Mutations in a minibinder against a bacterial lysozyme

The starting design was a 77-residue minibinder that rested its second and third helices, along with its C-terminal loop, against a mostly loop-built surface of a bacterial lysozyme. All structures here were models of the binder–target complex, and every binding outcome was predicted from them rather than measured.

Target sequence: MKTNKAGIDLIKRWEGCVLTCYLCPANIPTIGVGTTKGLTRSDVGKKTITMAEAERLLKEDLARFEADVTRLVKVPVNENQFSAMVSLAYNIGTGAFSSSTLLRLVNAKDYAGAAKQFDRWNKGGGKVLKGLVNRRNDEEALFRKPVAKAKA

Starting binder sequence: MEEEIKKEVEAIFDEIIELLGDEKKKEIFQEKLKQLEKMPSLKDLKIIVRKLLKFYEEALKEKGLKPLKNVDYSKYQ

Predicted starting complex, target first:
Amino acid sequence: MKTNKAGIDLIKRWEGCVLTCYLCPANIPTIGVGTTKGLTRSDVGKKTITMAEAERLLKEDLARFEADVTRLVKVPVNENQFSAMVSLAYNIGTGAFSSSTLLRLVNAKDYAGAAKQFDRWNKGGGKVLKGLVNRRNDEEALFRKPVAKAKA
Amino acid sequence: MEEEIKKEVEAIFDEIIELLGDEKKKEIFQEKLKQLEKMPSLKDLKIIVRKLLKFYEEALKEKGLKPLKNVDYSKYQ
């Protein structure tokens, strides 16, 4: 299963996108939403990309998280639920996602209970951050959003 | 770069060095400050600082250390 357009747009919005190459906190050359592949130190401050290329690279970078969520979720989920979980795992890490009450409730088919778990990750520096509250609310709303019926 | 944000980033870097006890990071952080001064927009600067704060909060937590106290996290959301 792949992250849908709503999920891609959500990740772009909340992660932010820097179109000029910079050094991430780990001193790795980085561009776009968070792409490090194929960059060198000489690119820093010099290489630029378009927003369209940043989105393409994000879709490639998401493949690992999509594989992790697919492996960890043992029950049927729709594309909106999948995309919300990929967005969460992308932000908090696969490790935290894999040990979460959210995942346990999904795997128990308690989707309503799982939806309430997104707000568990709303702190930075020991304090609730409005930006994280808003991000988690967007992810929860996507998780709860019905999928349109399939058409013939 | 906005002068207020530059001073806050310098204080963040000083606190990280103090808490992790890694004086080698001074040169790396001066390089990062120079890079941040070259970024063309305040929006990009805030995104980069937000990711920096997340990274070091995770590093401090992993070592059982206190969160950074000389930063307003909400400023970079």

The binder's helix 2 ran beside target Tyr22 to Asn27 and reached target Arg41. Helix 3 combined nonpolar packing on target Val18, Tyr22 and Pro25 with hydrogen bonds to the target's backbone. The C-terminal loop lay over the target's glycine-rich stretch from Gly124 to Gly131.

The first step made the binder mutations Glu31→Asp and Met39→Leu, and predicted affinity stayed about level. The shorter aspartate lost the salt bridge to target Arg41, and leucine gave up methionine's faint contact with target Val18 and Thr20. Binder Gln35 also lost some contacts. These losses did not explain the neutral result, and the starting design remained the running best.

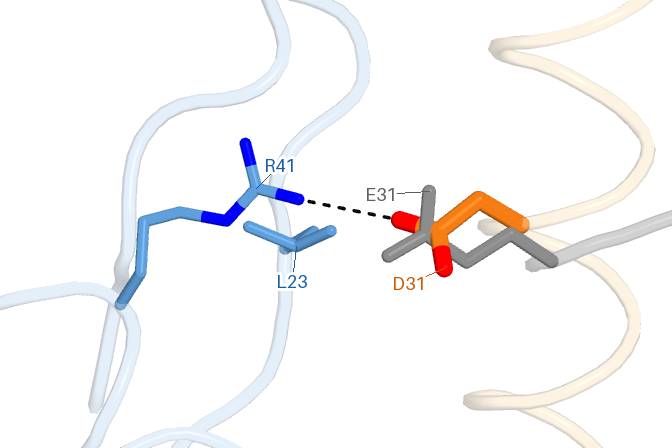
Glu31→Asp near target Leu23 and Arg41, with the old side chain in gray, the new one in orange and target residues in blue. Dashes in these pictures mark polar contacts in a single prediction; only those that persist from model to model count as bonds in the text.

With Lys32→Leu and Glu57→His, predicted affinity fell sharply. Lys32 had hydrogen-bonded to target Asn27 and the Cys24 backbone, while Glu57 had touched target Gly124 and bonded to the Gly125 backbone. The variant could not be placed reliably. Losing either the donor or the acid may have been responsible.

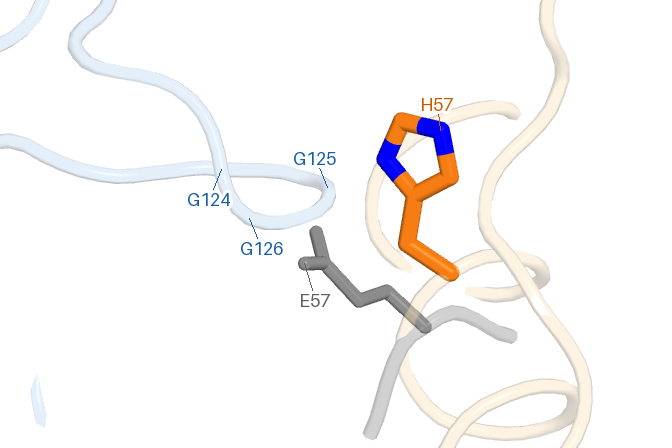
Glu57→His beside target Gly124, Gly125 and Gly126.

Lys54→Ser with Phe55→Val also brought a large fall in predicted affinity. Lysine had reached the backbone of target Asn91, and the phenyl ring had covered target Pro25 and Ala26. Both replacements were perhaps too short, though the model gave no dependable arrangement to inspect.

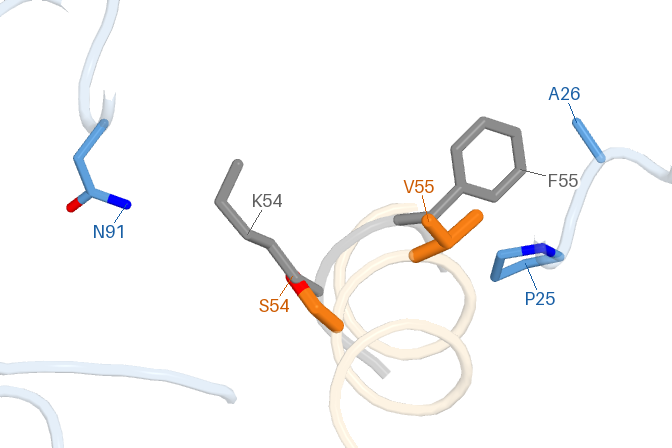
Lys54→Ser and Phe55→Val with target Pro25, Ala26 and Asn91.

Next came Pro67→Ile and Gln77→Glu, and predicted affinity fell steeply. In the binder's C-terminal loop, proline had rested on target Gly125 and glutamine on target Leu129 and Gly131. The binding mode became uncertain, possibly because of a looser loop or the added negative charge.

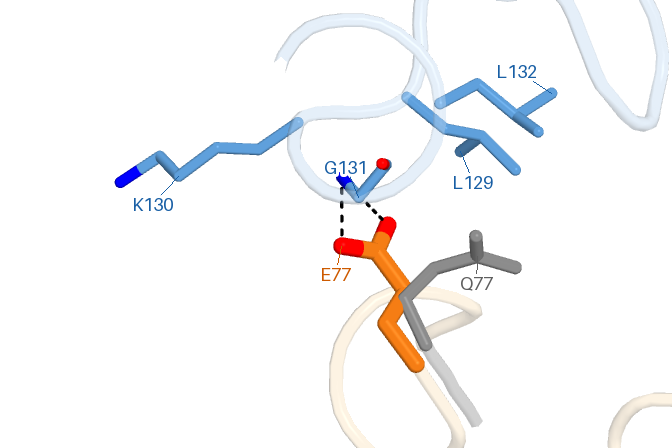
Gln77→Glu near target Leu129, Lys130 and Gly131.

Phe55→Leu was tried alone, and predicted affinity fell far below that of the running best. No clear docking position remained. Since leucine is also hydrophobic, the result suggested that target Pro25 and Ala26 favored a broad aromatic face, a common partner for proline rings.

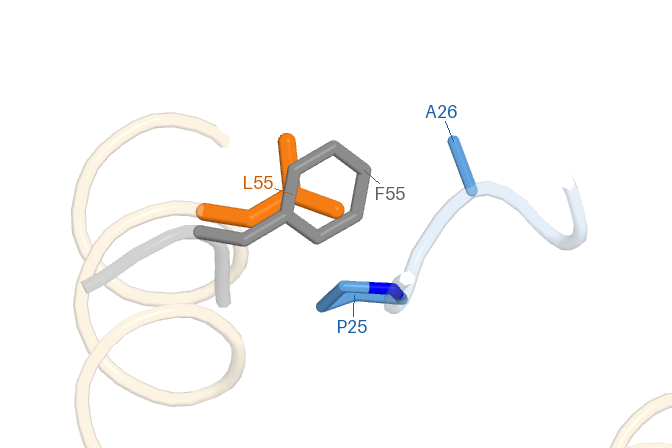
Phe55→Leu facing target Pro25 and Ala26.

After Met39→Tyr and Ser74→Gly, predicted affinity fell. Where methionine had only grazed the surface, tyrosine packed against target Thr20, Cys21 and Tyr22 and hydrogen-bonded to the Cys21 and Tyr22 backbone. Glycine lost serine's light touch on target Leu129. The richer contacts did not account for the fall; extra loop flexibility from glycine was one possible cause.

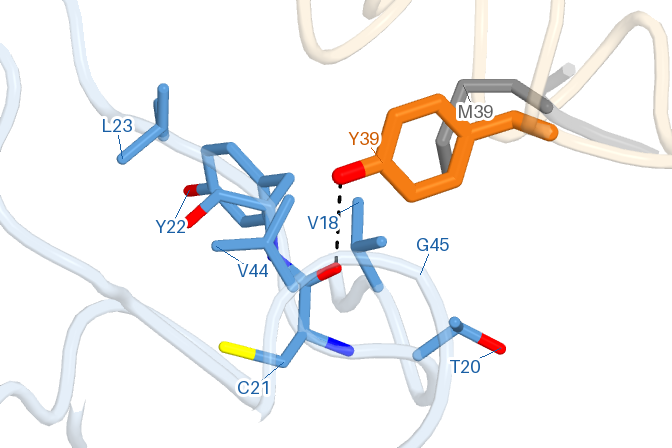
Met39→Tyr near target Thr20, Cys21 and Tyr22.

Pairing Gln35→His with Lys51→Tyr made predicted affinity fall heavily. Gln35 had lain against target Tyr22 and Leu23, bonding to the latter's backbone, and Lys51 had bonded to the backbone of target Val33. The variant's placement was unresolved. Rigid rings may have fitted poorly where flexible chains had been.

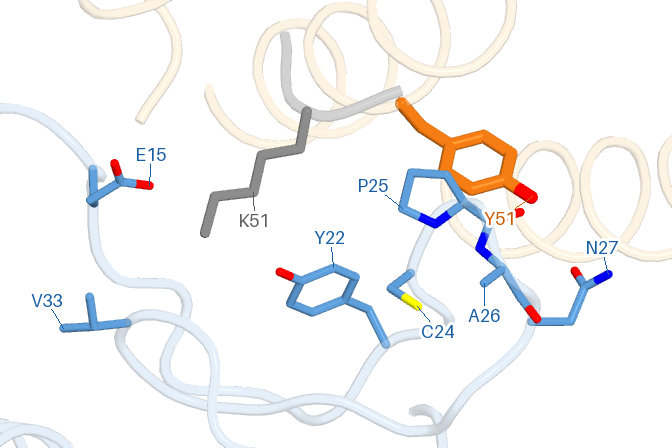
Lys51→Tyr, overlaid on the earlier design's pose, among target Glu15, Tyr22 and Val33.

The step combining Ile48→Val and Glu57→Lys produced a severe fall in predicted affinity. It trimmed a side chain touching target Tyr22 and reversed a charge beside target Gly124 and Gly125, leaving no trustworthy model of the complex. Either mutation could have done the damage.

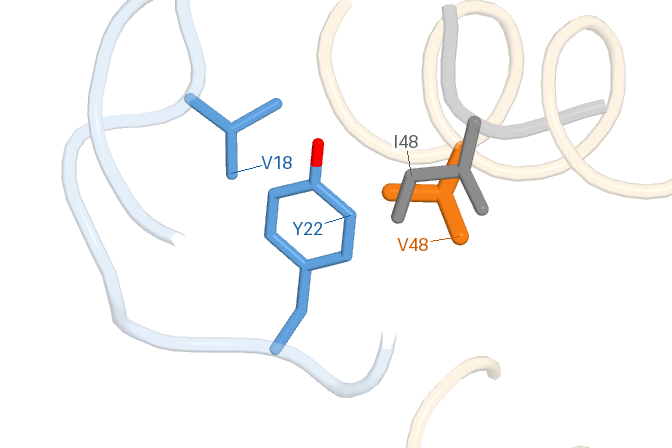
Ile48→Val with target Val18 and Tyr22.

When Arg50→Ala accompanied Phe55→Leu, predicted affinity again fell sharply. Alanine could not make arginine's hydrogen bonds to the backbone of target Trp14 and Glu15, and the binder's position was ill-defined. Because Phe55→Leu had been so damaging alone, this said little about binder Arg50.

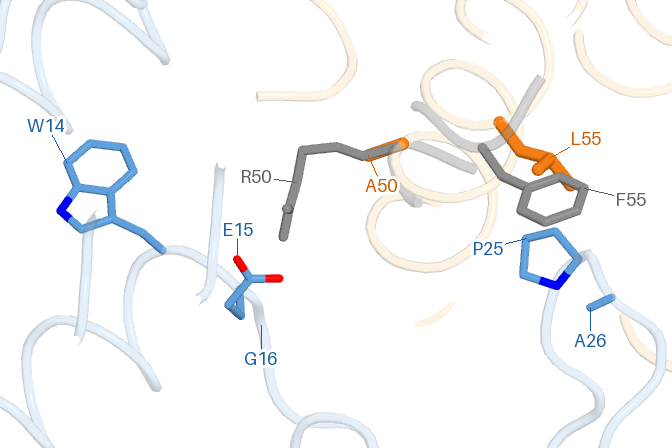
Arg50→Ala and Phe55→Leu with target Trp14, Glu15, Pro25 and Ala26.

Gln35→Val and Asp44→Met followed, and predicted affinity fell a long way. Short, branched valine probably lacked glutamine's reach toward target Tyr22 and Leu23, while methionine replaced a compact acid against target Val18. No convincing complex emerged, and the two effects could not be separated.

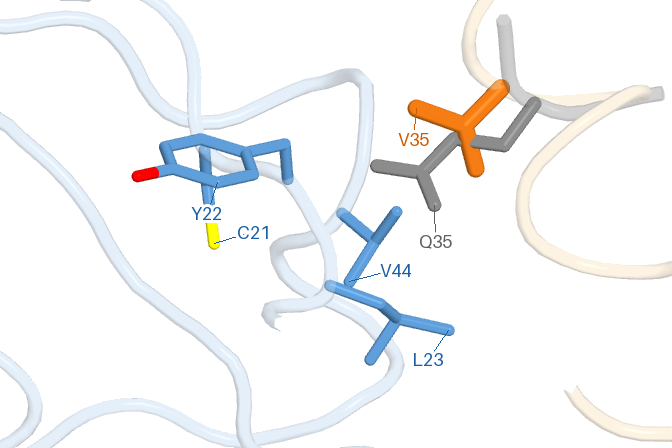
Gln35→Val near target Tyr22, Leu23 and Val44.

With Gln35→Met and Leu36→Phe, predicted affinity rose. Methionine gave up the hydrogen bond to the backbone of target Leu23, but kept the packing on target Tyr22 and Leu23 and extended it to Val44. Binder Met39 also settled against target Thr20. A long nonpolar chain plausibly suited this hydrophobic patch. Binder position 36 made no lasting target contact before or after, though phenylalanine may have helped within the binder. Both mutations were carried into the running best.

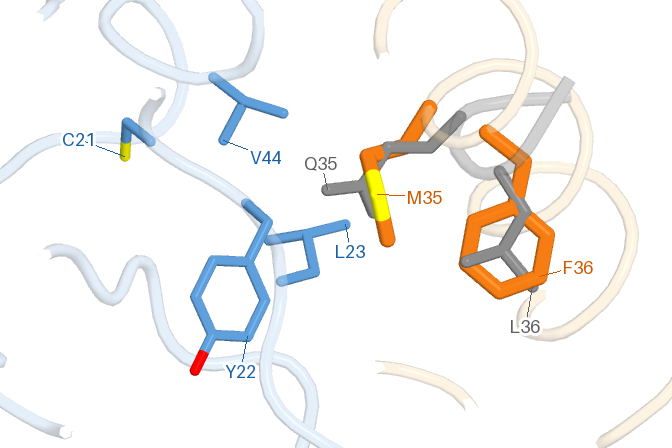
Gln35→Met and Leu36→Phe with target Tyr22, Leu23 and Val44.

On that new background, Ile47→Phe and Arg50→Tyr caused a steep fall in predicted affinity. Isoleucine had fitted against target Gly16 and Val18, next to arginine's bonds to the target backbone. The new rings may have crowded this stretch, although the modeled arrangement was too uncertain to show it.

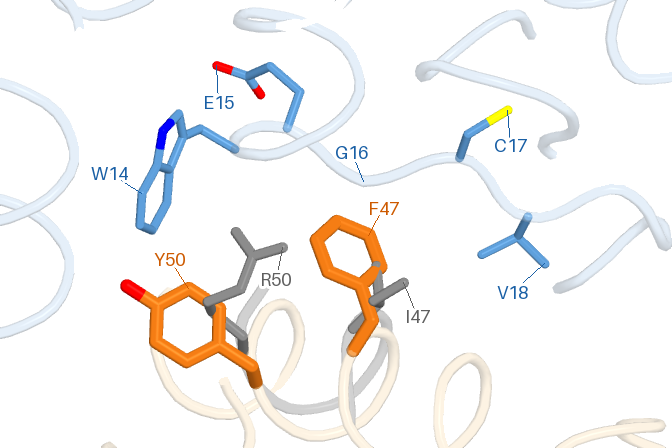
Ile47→Phe and Arg50→Tyr along target Trp14 to Val18.

Ile28→His was paired with Gln77→Val, and predicted affinity fell greatly. Histidine pressed on target Asn27, which isoleucine had only brushed, and binder Lys32 gained a hydrogen bond to the backbone of target Pro25. However, valine lost glutamine's contact with target Gly131, binder Tyr73 left target Leu129, and binder Lys54 lost its bond to target Asn91. These losses seemed to outweigh the gains along helix 2.

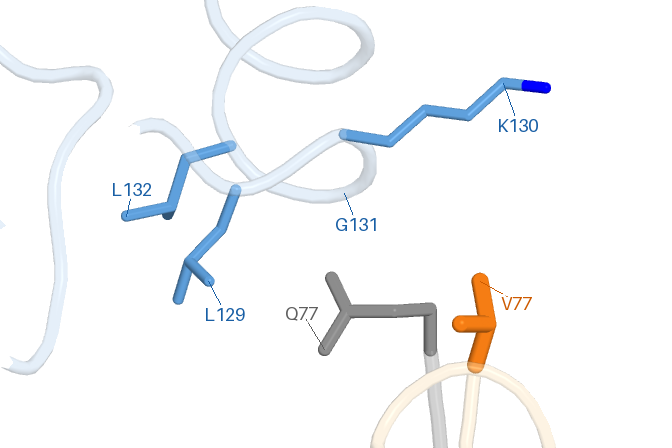
Gln77→Val beside target Leu129 to Leu132.

Under Arg50→Gly alone, predicted affinity fell. The hydrogen bonds to the backbone of target Trp14 and Glu15 disappeared, and glycine offered nothing in return. Those bonds probably mattered, although glycine could also have destabilized the binder's helix.

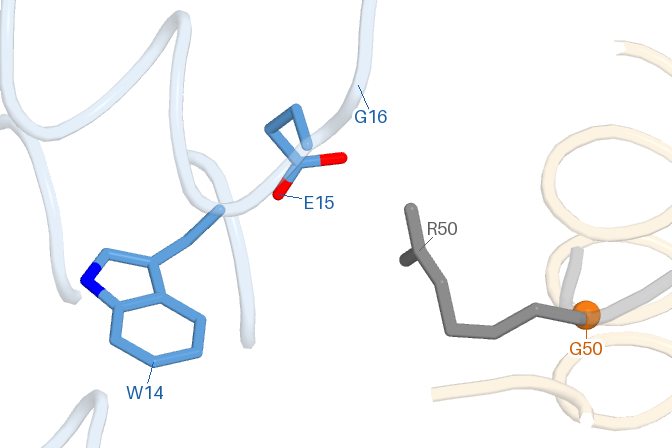
Arg50→Gly near target Trp14, Glu15 and Gly16.

The single mutation Glu31→Tyr led to a large fall in predicted affinity. In the running best, glutamate touched target Leu23 and formed a salt bridge with target Arg41; with tyrosine, the binder had no reliable placement. Aspartate had earlier lost that bridge at no evident cost, so the ring's bulk or the missing charge seemed a likelier cause.

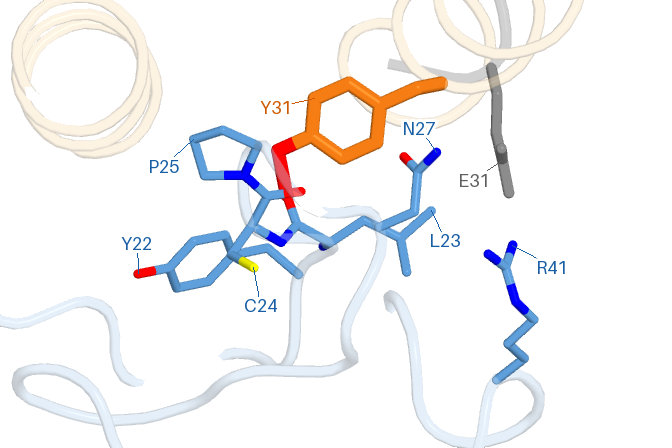
Glu31→Tyr near target Leu23, Asn27 and Arg41.

For Glu57→Asp, predicted affinity rose. Glutamate in the running best merely rested against target Gly125, whereas aspartate hydrogen-bonded to that residue's backbone. Glycine-rich loops leave their backbone accessible, and the shorter acid apparently met it with better geometry. The mutation was kept, although binder Met39 lost its contact with target Thr20.

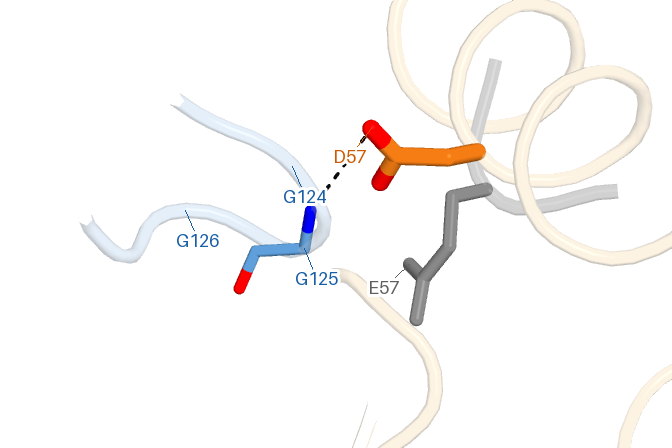
Glu57→Asp beside target Gly124, Gly125 and Gly126.

Lys32→Gln and Phe55→Tyr were introduced together, and predicted affinity rose. Glutamine preserved the bond to the backbone of target Cys24 while dropping lysine's contacts with target Pro25 and Asn27. Tyrosine kept an aromatic face on target Pro25 and Ala26, and binder Ile28 came to rest on target Asn27. The contacts did not reveal which mutation helped, and both were retained.

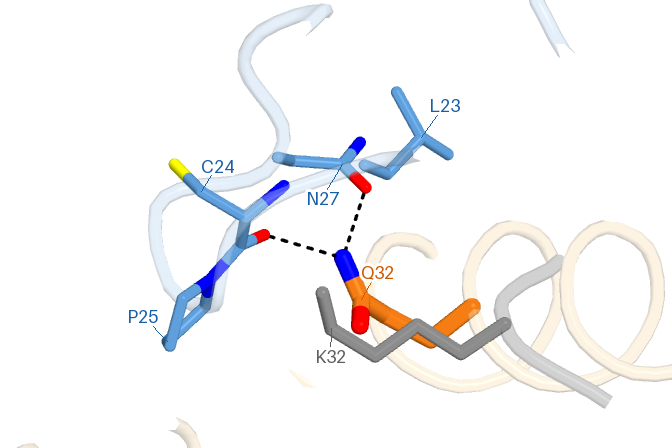
Lys32→Gln with target Cys24, Pro25 and Asn27.

The overall best design carried Lys32→Gln, Gln35→Met, Leu36→Phe, Phe55→Tyr and Glu57→Asp. Its interface was modeled with confidence, and its predicted affinity stood far above that of the start.

Final binder sequence: MEEEIKKEVEAIFDEIIELLGDEKKKEIFQEQLKMFEKMPSLKDLKIIVRKLLKYYDEALKEKGLKPLKNVDYSKYQ

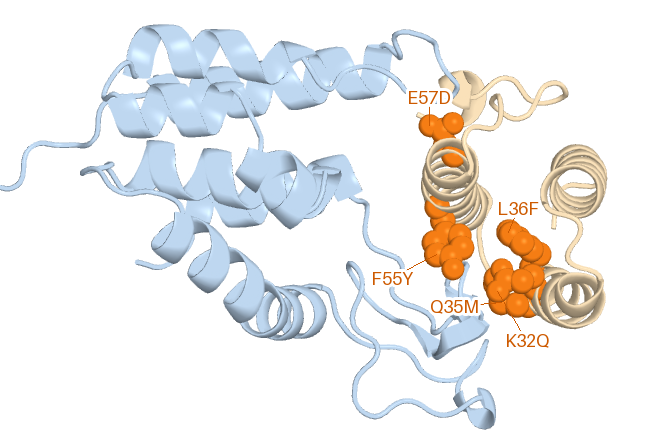
The final complex, with the target in pale blue, the binder in pale orange and side chains that differ from the start as orange spheres.

For this target, the predictions favored nonpolar packing combined with polar side chains that reached exposed backbone. The packing called for an aromatic ring at binder position 55 over target Pro25 and Ala26, and the best design set a long, unbranched methionine at binder position 35, introduced alongside Phe36, against target Tyr22, Leu23 and Val44. The favored polar groups were a hydrogen-bond donor at binder position 32 for target Cys24, arginine at 50 for target Trp14 and Glu15, aspartate at 57 for target Gly125, and an acid at 31 near target Arg41.

Binder Asp44, Ile47, Ile48, Lys51, Lys54, Pro67 and Gln77 also stayed at the interface, but they were mutated only in pairs, so their individual importance remained uncertain. The predictions argued most directly against a smaller aliphatic residue at binder position 55, a bulky ring at 31 and glycine at 50, and they did not consistently reward extra contacts.